# Reshaping a minibinder for 3-hydroxybutyryl-CoA dehydrogenase

An asparagine stood out at this site on 3-hydroxybutyryl-CoA dehydrogenase from Actinomycetes, a polar side chain among valines and leucines. All structures and binding outcomes described here came from calculation rather than experiment.

Target sequence, possibly one domain of the enzyme: MRTLVTDEAAAARTEEFASTVLGKQVVRCSDRSGFVVNALLVPYLLSAIRMVEAGFATVEDVDKAVVAGLSHPMGPLRLSDLVGLDTLKLIADKMFEEFKEPHYGPPPLLLRMVEAGQLGKKSGRGFYTY

Starting minibinder, 88 residues: SFKEMLEELEEAGSSGSPHSMLWTAATFSLLLEVGDPNDPEDVRLVRRFQRRQHRKLRRNASNFSPESLRRISDLVDDLVDDFLRRNQ

Folding the sequences together gives this model.
Amino acid sequence: MRTLVTDEAAAARTEEFASTVLGKQVVRCSDRSGFVVNALLVPYLLSAIRMVEAGFATVEDVDKAVVAGLSHPMGPLRLSDLVGLDTLKLIADKMFEEFKEPHYGPPPLLLRMVEAGQLGKKSGRGFYTY
Amino acid sequence: SFKEMLEELEEAGSSGSPHSMLWTAATFSLLLEVGDPNDPEDVRLVRRFQRRQHRKLRRNASNFSPESLRRISDLVDDLVDDFLRRNQ
Repeated sequence: MRTLVTDEAAAARTEEFASTVLGKQVVRCSDRSGFVVNALLVPYLLSAIRMVEAGFATVEDVDKAVVAGLSHPMGPLRLSDLVGLDTLKLIADKMFEEFKEPHYGPPPLLLRMVEAGQLGKKSGRGFYTY
Repeated sequence: SFKEMLEELEEAGSSGSPHSMLWTAATFSLLLEVGDPNDPEDVRLVRRFQRRQHRKLRRNASNFSPESLRRISDLVDDLVDDFLRRNQ
């Protein structure tokens, strides 16, 4: 299975678990929906960046595979550019400080792109040119 | 701009399928990190996005399970509430 990293299925399972198992606790968990979603979505985006950095696939190949294979409206590298690479780095840094888990650590490619001012769509260039 | 980001997200998720709307709601969570809850314009844009998602859910309701519609609607509302509670 190519989707060992978090994807649509992982997000759906998290929502189903919260709604099914926790009953009354769901009211309190719902106050944290944005945190839970981002805690799963950020590692997914960083994993896509690591694949590109490692030379496993090109930016376009990763996004095409995710769009075709998972039926996402937009692939992870395009989405990272939309969010902004500086914003993604900021969120990832905060989650790493909170959880100390390596998968929240921004990969070197992301760091170098941010330092170079390649911040995504808002800057005219990120993983894609705009 | 934050406005353009929200518009592009909405267009990417425009199919109105349960899958697309769930994806749109989940990725909305990331874009909310860009917005400033102390900026009245950003608050207005977030609430407009919320209203448009609710309208899209209503227009597509016959093609969805009632539980999926409720869960997506609740997720969008929870995300907006979280954004607004980010302290000013």

The binder's helix 2 lay across that asparagine, target N38. Helix 1 met target L82 and K121, and helix 4 met target D31 to G34. All swaps were in the binder, and each design was built on and compared with the best design so far.

## 1. E8F/R85Y

Binder E8 in helix 1 touched target L82 and formed a salt bridge with K121, while binder R85 in helix 4 hydrogen-bonded to the target's D31 backbone. The design underperformed in silico. Phenylalanine kept both neighbours without the salt bridge, and tyrosine found no lasting partner. Either polar loss could have been responsible.

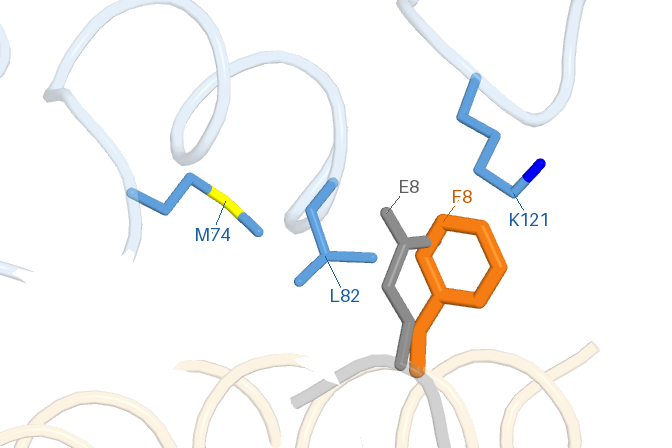
E8F beside target M74, L82 and K121, with the old side chain gray, the new one orange and target residues blue. Only one of the repeated predictions is pictured each time, with dashes for its possible hydrogen bonds; the description keeps to bonds found in a majority of the models.

## 2. S29D/R71E

Binder S29 in helix 2 touched target V37 and hydrogen-bonded to N38 and the G34 backbone; binder R71 in helix 4 had no regular contact. The modelled interaction got weaker. Aspartate bonded to target N38 but lost the G34 bond, and binder D82 lost its bond to target S33. A charge may have been awkward in so close a fit.

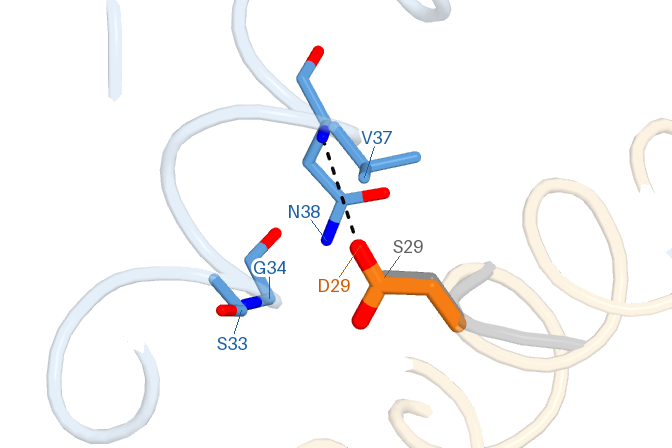
S29D with target S33, G34, V37 and N38.

## 3. A26M/D82E

Binder A26 in helix 2 only grazed target V37 and L41, and binder D82 in helix 4 hydrogen-bonded to the target's S33 and G34 backbone. This design was more likely to bind, by the model, and both swaps were carried forward. Methionine settled against target V37 and L41, while glutamate extended the backbone bonding to R32. Binder E33 traded its bond to target N38 for a salt bridge with K94. Better hydrophobic filling, longer reach or both probably helped.

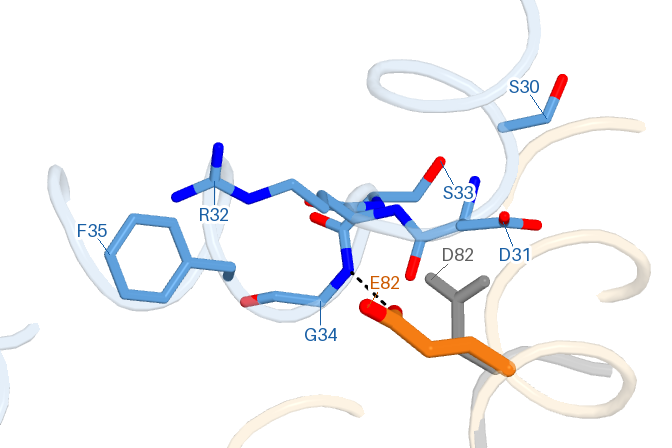
D82E alongside target S30 to F35.

## 4. E8Y/H19N/W23Y/L79H

Binder E8 paired with target K121. In helix 2, H19 hydrogen-bonded to the target's L70 and S71 backbone, and binder W23 rested on target H72, P73 and M74. Binder L79 in helix 4 touched target S33. The modelled interaction became far weaker. Y23 and H79 retained their neighbours, but the salt bridge disappeared and N19 scarcely reached the target loop, so lost polar contacts were a plausible cause.

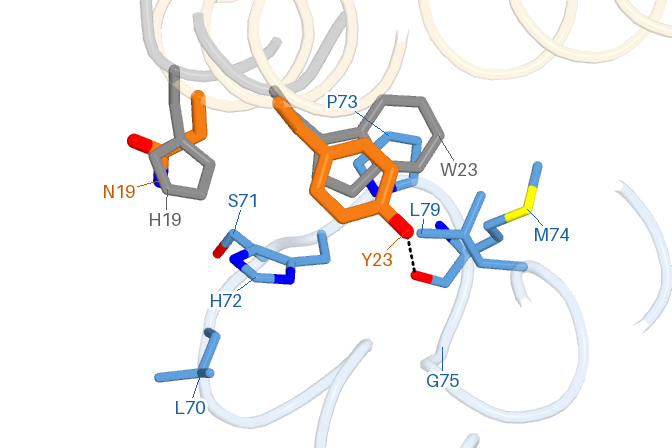
W23Y and H19N near target L70 to G75 and L79.

## 5. H19K/E82D

Binder H19 held the backbone of target L70 and S71, and binder E82 that of target R32 to G34. The design performed about equally in silico and was not kept. Lysine gave up the loop bonds, and aspartate no longer reached target R32. Neither contact seemed essential, which hinted at a role for binder M26 in design 3 without isolating it.

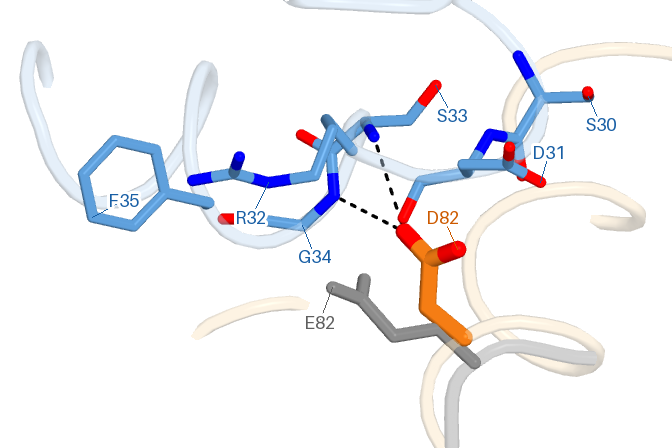
E82D alongside target S30 to F35.

## 6. E82Y/R85A

Binder E82 bonded to the target's R32 to G34 backbone, and binder R85 now formed a salt bridge with target D31. Binding was less likely, by the model. Tyrosine merely leaned on target G34, and alanine made no lasting contact. Stripping these polar anchors from helix 4 was the likely cost.

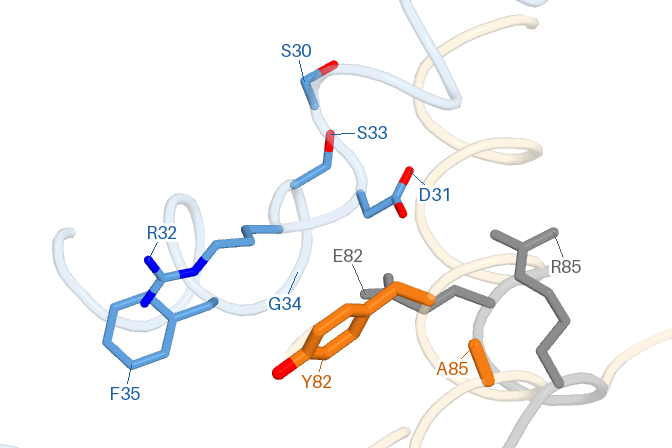
E82Y and R85A near target S30 to F35.

## 7. E33K/E82R

Binder E33 in helix 2 touched target I91 and paired with K94, while binder E82 held the target's R32 to G34 backbone. Reversing both charges weakened the modelled interaction. Both new side chains still touched the target, but the salt bridge and backbone bonds vanished. Backbone NH groups generally suit a carboxylate, a role arginine presumably could not fill.

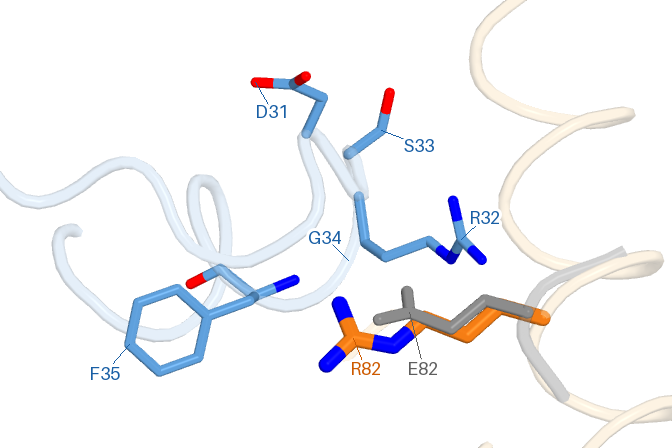
E82R beside target D31 to F35.

## 8. L30Y

Binder L30 in helix 2 nestled against target N38, L41 and V83. This single swap underperformed by a wide margin in silico. Tyrosine reached further, to target L45, L79, L88 and I91, but binder M26 lost target L41 and binder E33 lost its salt bridge. The larger ring and its hydroxyl probably fitted this hydrophobic pocket poorly, despite the added contacts.

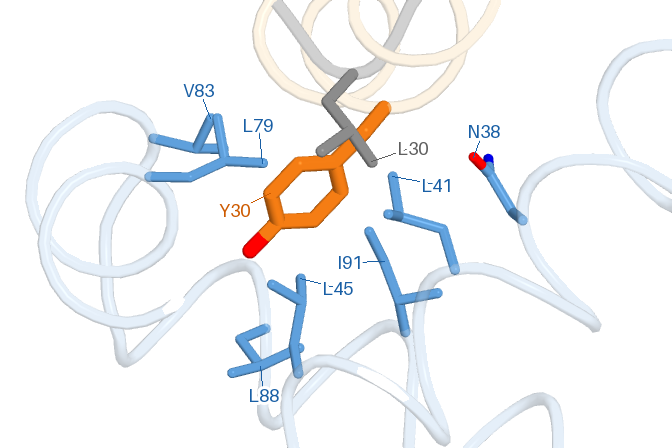
L30Y among target N38, L41, L45, L79, V83, L88 and I91.

## 9. A12S/S29P

Binder A12 in helix 1 brushed target P73 and M74, and binder S29 hydrogen-bonded to target G34 and N38. The modelled interaction hardly changed, and neither swap was kept. S12 stayed peripheral, while proline sat against target G34 and V37 and bonded to N38 through its backbone. The hydroxyl of binder S29 therefore appeared replaceable.

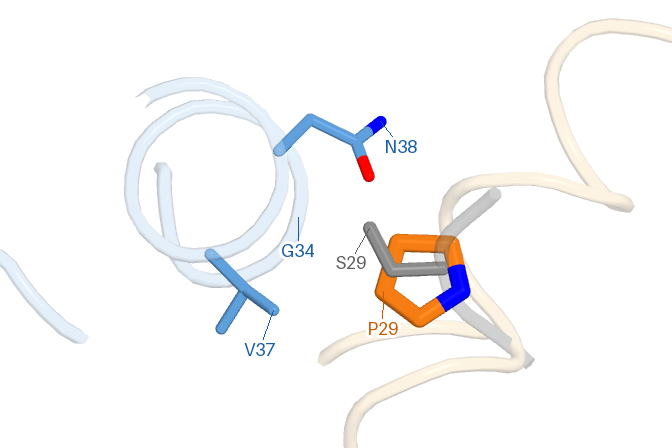
S29P with target G34, V37 and N38.

## 10. M5L/A12L/L30F/D78S

Binder M5 in helix 1 touched target L82, and binder L30 occupied the pocket. Binder A12 skimmed target P73 and M74, as D78 in helix 4 did target S30 and S33. The design was much less likely to bind, by the model. All four new residues made contact, with phenylalanine extending to target V42, L45, L88 and I91. As in design 8, an oversized ring was suspect, though the other swaps may have contributed.

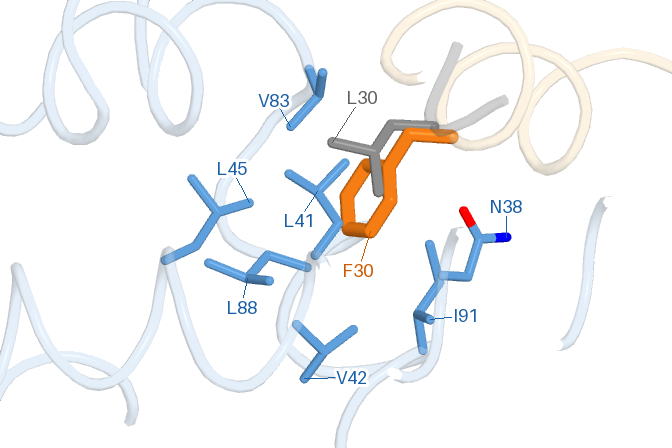
L30F among target N38, L41, V42, L45, V83, L88 and I91.

## 11. H19W/S20Y/L30H/R85H

Binder H19 bonded to the target loop, and neighbouring S20 grazed target P73. Binder L30 filled the pocket, and R85 paired with target D31. The design underperformed severely in silico. It could not be placed reliably on the target, so contacts offered no explanation, though a polar ring in the pocket was one possibility.

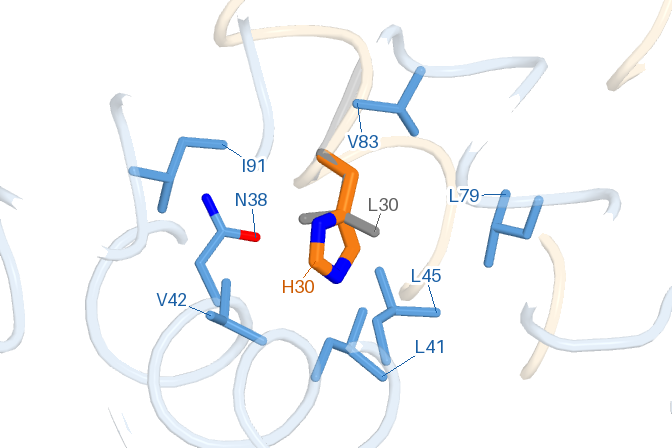
L30H laid onto the earlier design's pose, near target N38, L41, V83 and I91.

## 12. E8Y/A12Q/H19Y/E33D

Binder E8 and E33 formed salt bridges with target K121 and K94, while binder A12 and H19 met the target loop. The modelled interaction weakened sharply. Y8 and Q12 touched target M74, Y19 bonded to target H72, and D33 bonded to target N38. Both salt bridges were gone, which may have outweighed these gains, but no single swap could be blamed.

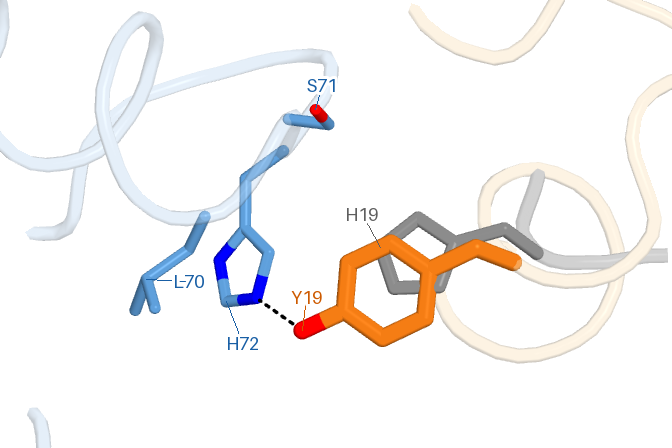
H19Y beside target L70, S71 and H72.

## 13. T27A

Binder T27 in helix 2 lay against target L79. Alanine outperformed it in silico and joined the best design so far. It kept that contact, and binder L30 now reached target L79 too, although binder E33 lost its salt bridge. A smaller side chain without a hydroxyl probably let the helix sit more snugly on the hydrophobic surface.

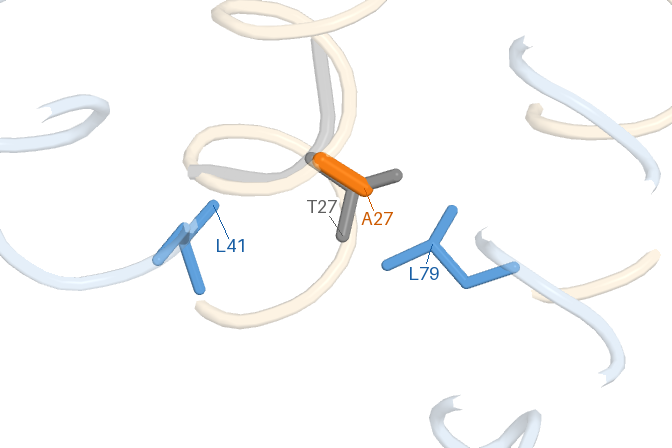
T27A with target L41 and L79.

## 14. E8W/H19D/W23L/L30Y

Binder E8 paired with target K121, binder H19 and W23 held the target loop, and binder L30 sat in the pocket. By the model, binding became far less likely. No dependable arrangement of the complex emerged. L30Y had been costly alone and may have been enough to account for this.

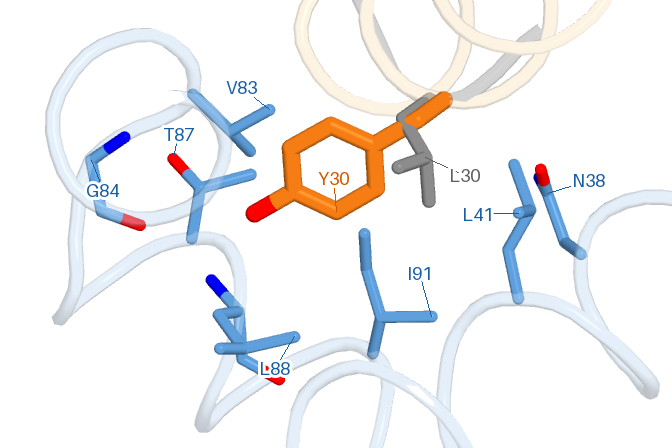
L30Y laid onto the earlier design's pose, near target N38, L41, V83, L88 and I91.

## 15. L31A/V34A

In helix 2, binder L31 and V34 touched target V83 and T87, respectively. The design roughly tied in silico and was set aside. Both alanines made only glancing contact, but binder M5 gained target V83 and binder L9 gained target L82, perhaps compensating.

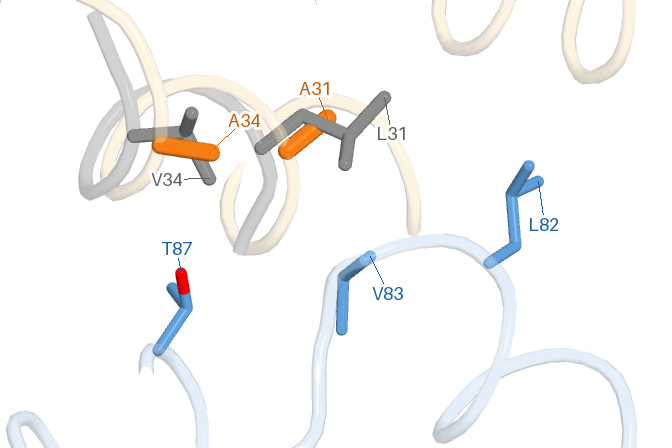
V34A and L31A near target L82, V83 and T87.

## 16. E8P/V34A

Binder E8 touched target L82 and paired with K121, and binder V34 touched target T87. Binding was about as likely as before, by the model, and the swaps were dropped. The binder shifted, with proline still on target L82 and alanine only brushing V83 and T87. The salt bridge was evidently dispensable here, so its loss alone might not have explained the earlier results with aromatics at this position.

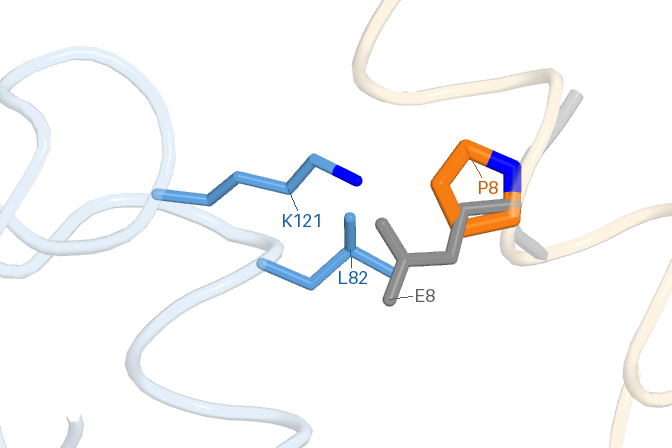
E8P near target L82 and K121, with the old binder laid onto the new pose.

## 17. V34A/L45A/V46A/R71G

Binder V34 touched target T87, whereas binder L45 and V46 in helix 3 and R71 in helix 4 had no regular target contact. The modelled interaction got stronger, and all four swaps were carried forward. A34 just grazed the target, and the other three stayed clear. Binder M5, L31 and D78 gained contacts with target V83, L82 and S33, respectively, while some other contacts lapsed. Since V34A had appeared in two neutral designs, the other swaps may have adjusted helix packing, but the contacts did not settle the cause.

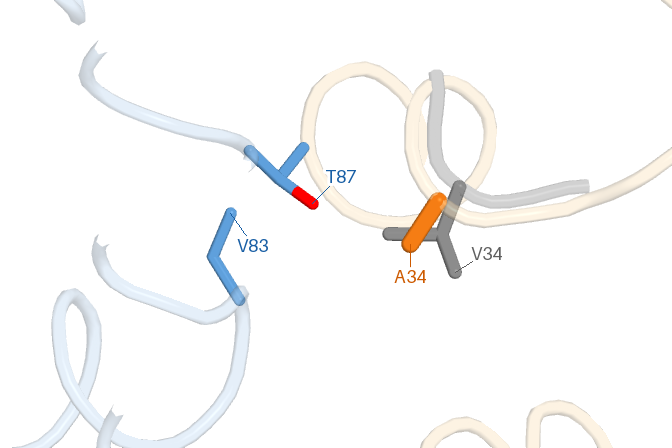
V34A beside target V83 and T87.

## 18. S17T/S20T

Binder S17, in a loop, had no lasting target partner, and binder S20 skimmed target P73. The modelled interaction held steady, and neither swap was kept. The threonines were just as peripheral, so their added methyl groups probably had little to engage.

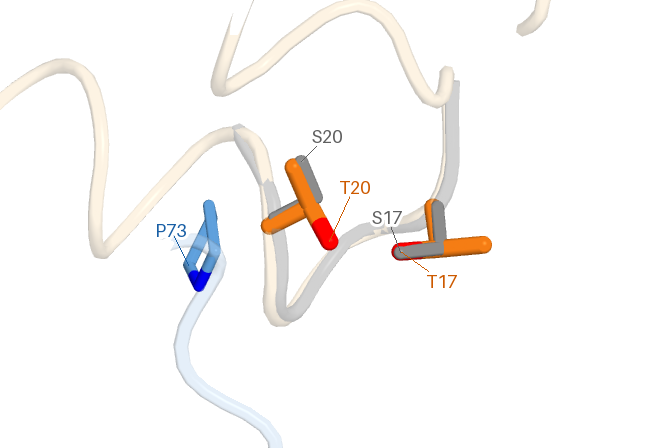
S20T and S17T with target P73.

## What the target wanted

Design 17 was the best overall and far outperformed the start in silico, carrying A26M/T27A/V34A/L45A/V46A/R71G/D82E.

Final sequence: SFKEMLEELEEAGSSGSPHSMLWTAMAFSLLLEAGDPNDPEDVRAARRFQRRQHRKLRRNASNFSPESLRGISDLVDDLVDEFLRRNQ

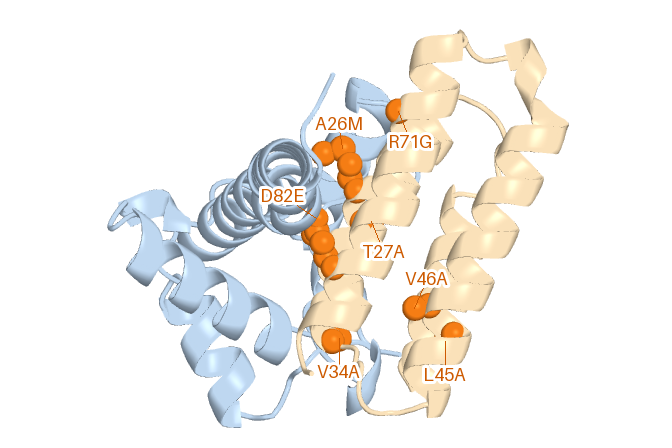
The final complex, with the target pale blue, the binder pale orange and side chains that differ from the start as orange spheres.

The predictions favored a closely fitted hydrophobic face on binder helix 2: leucine at 30 against target N38, L41 and V83, a small alanine at 27 against target L79, and probably methionine at 26 over target V37 and L41. On helix 4, they favored an acid at 82 facing the target's backbone around S33 and G34, with arginine at 85 near target D31. Binder W23 remained on the target's H72 to M74 loop, though it was never changed alone. Binder positions 8, 19, 29, 31 and 34 each tolerated some substitution.

The clearest thing to avoid was a ring at binder position 30, even one that added contacts. The predictions also disfavored designs with aromatics at 8 or 19, aspartate at 29, or no acid at 82, although those swaps always came with others.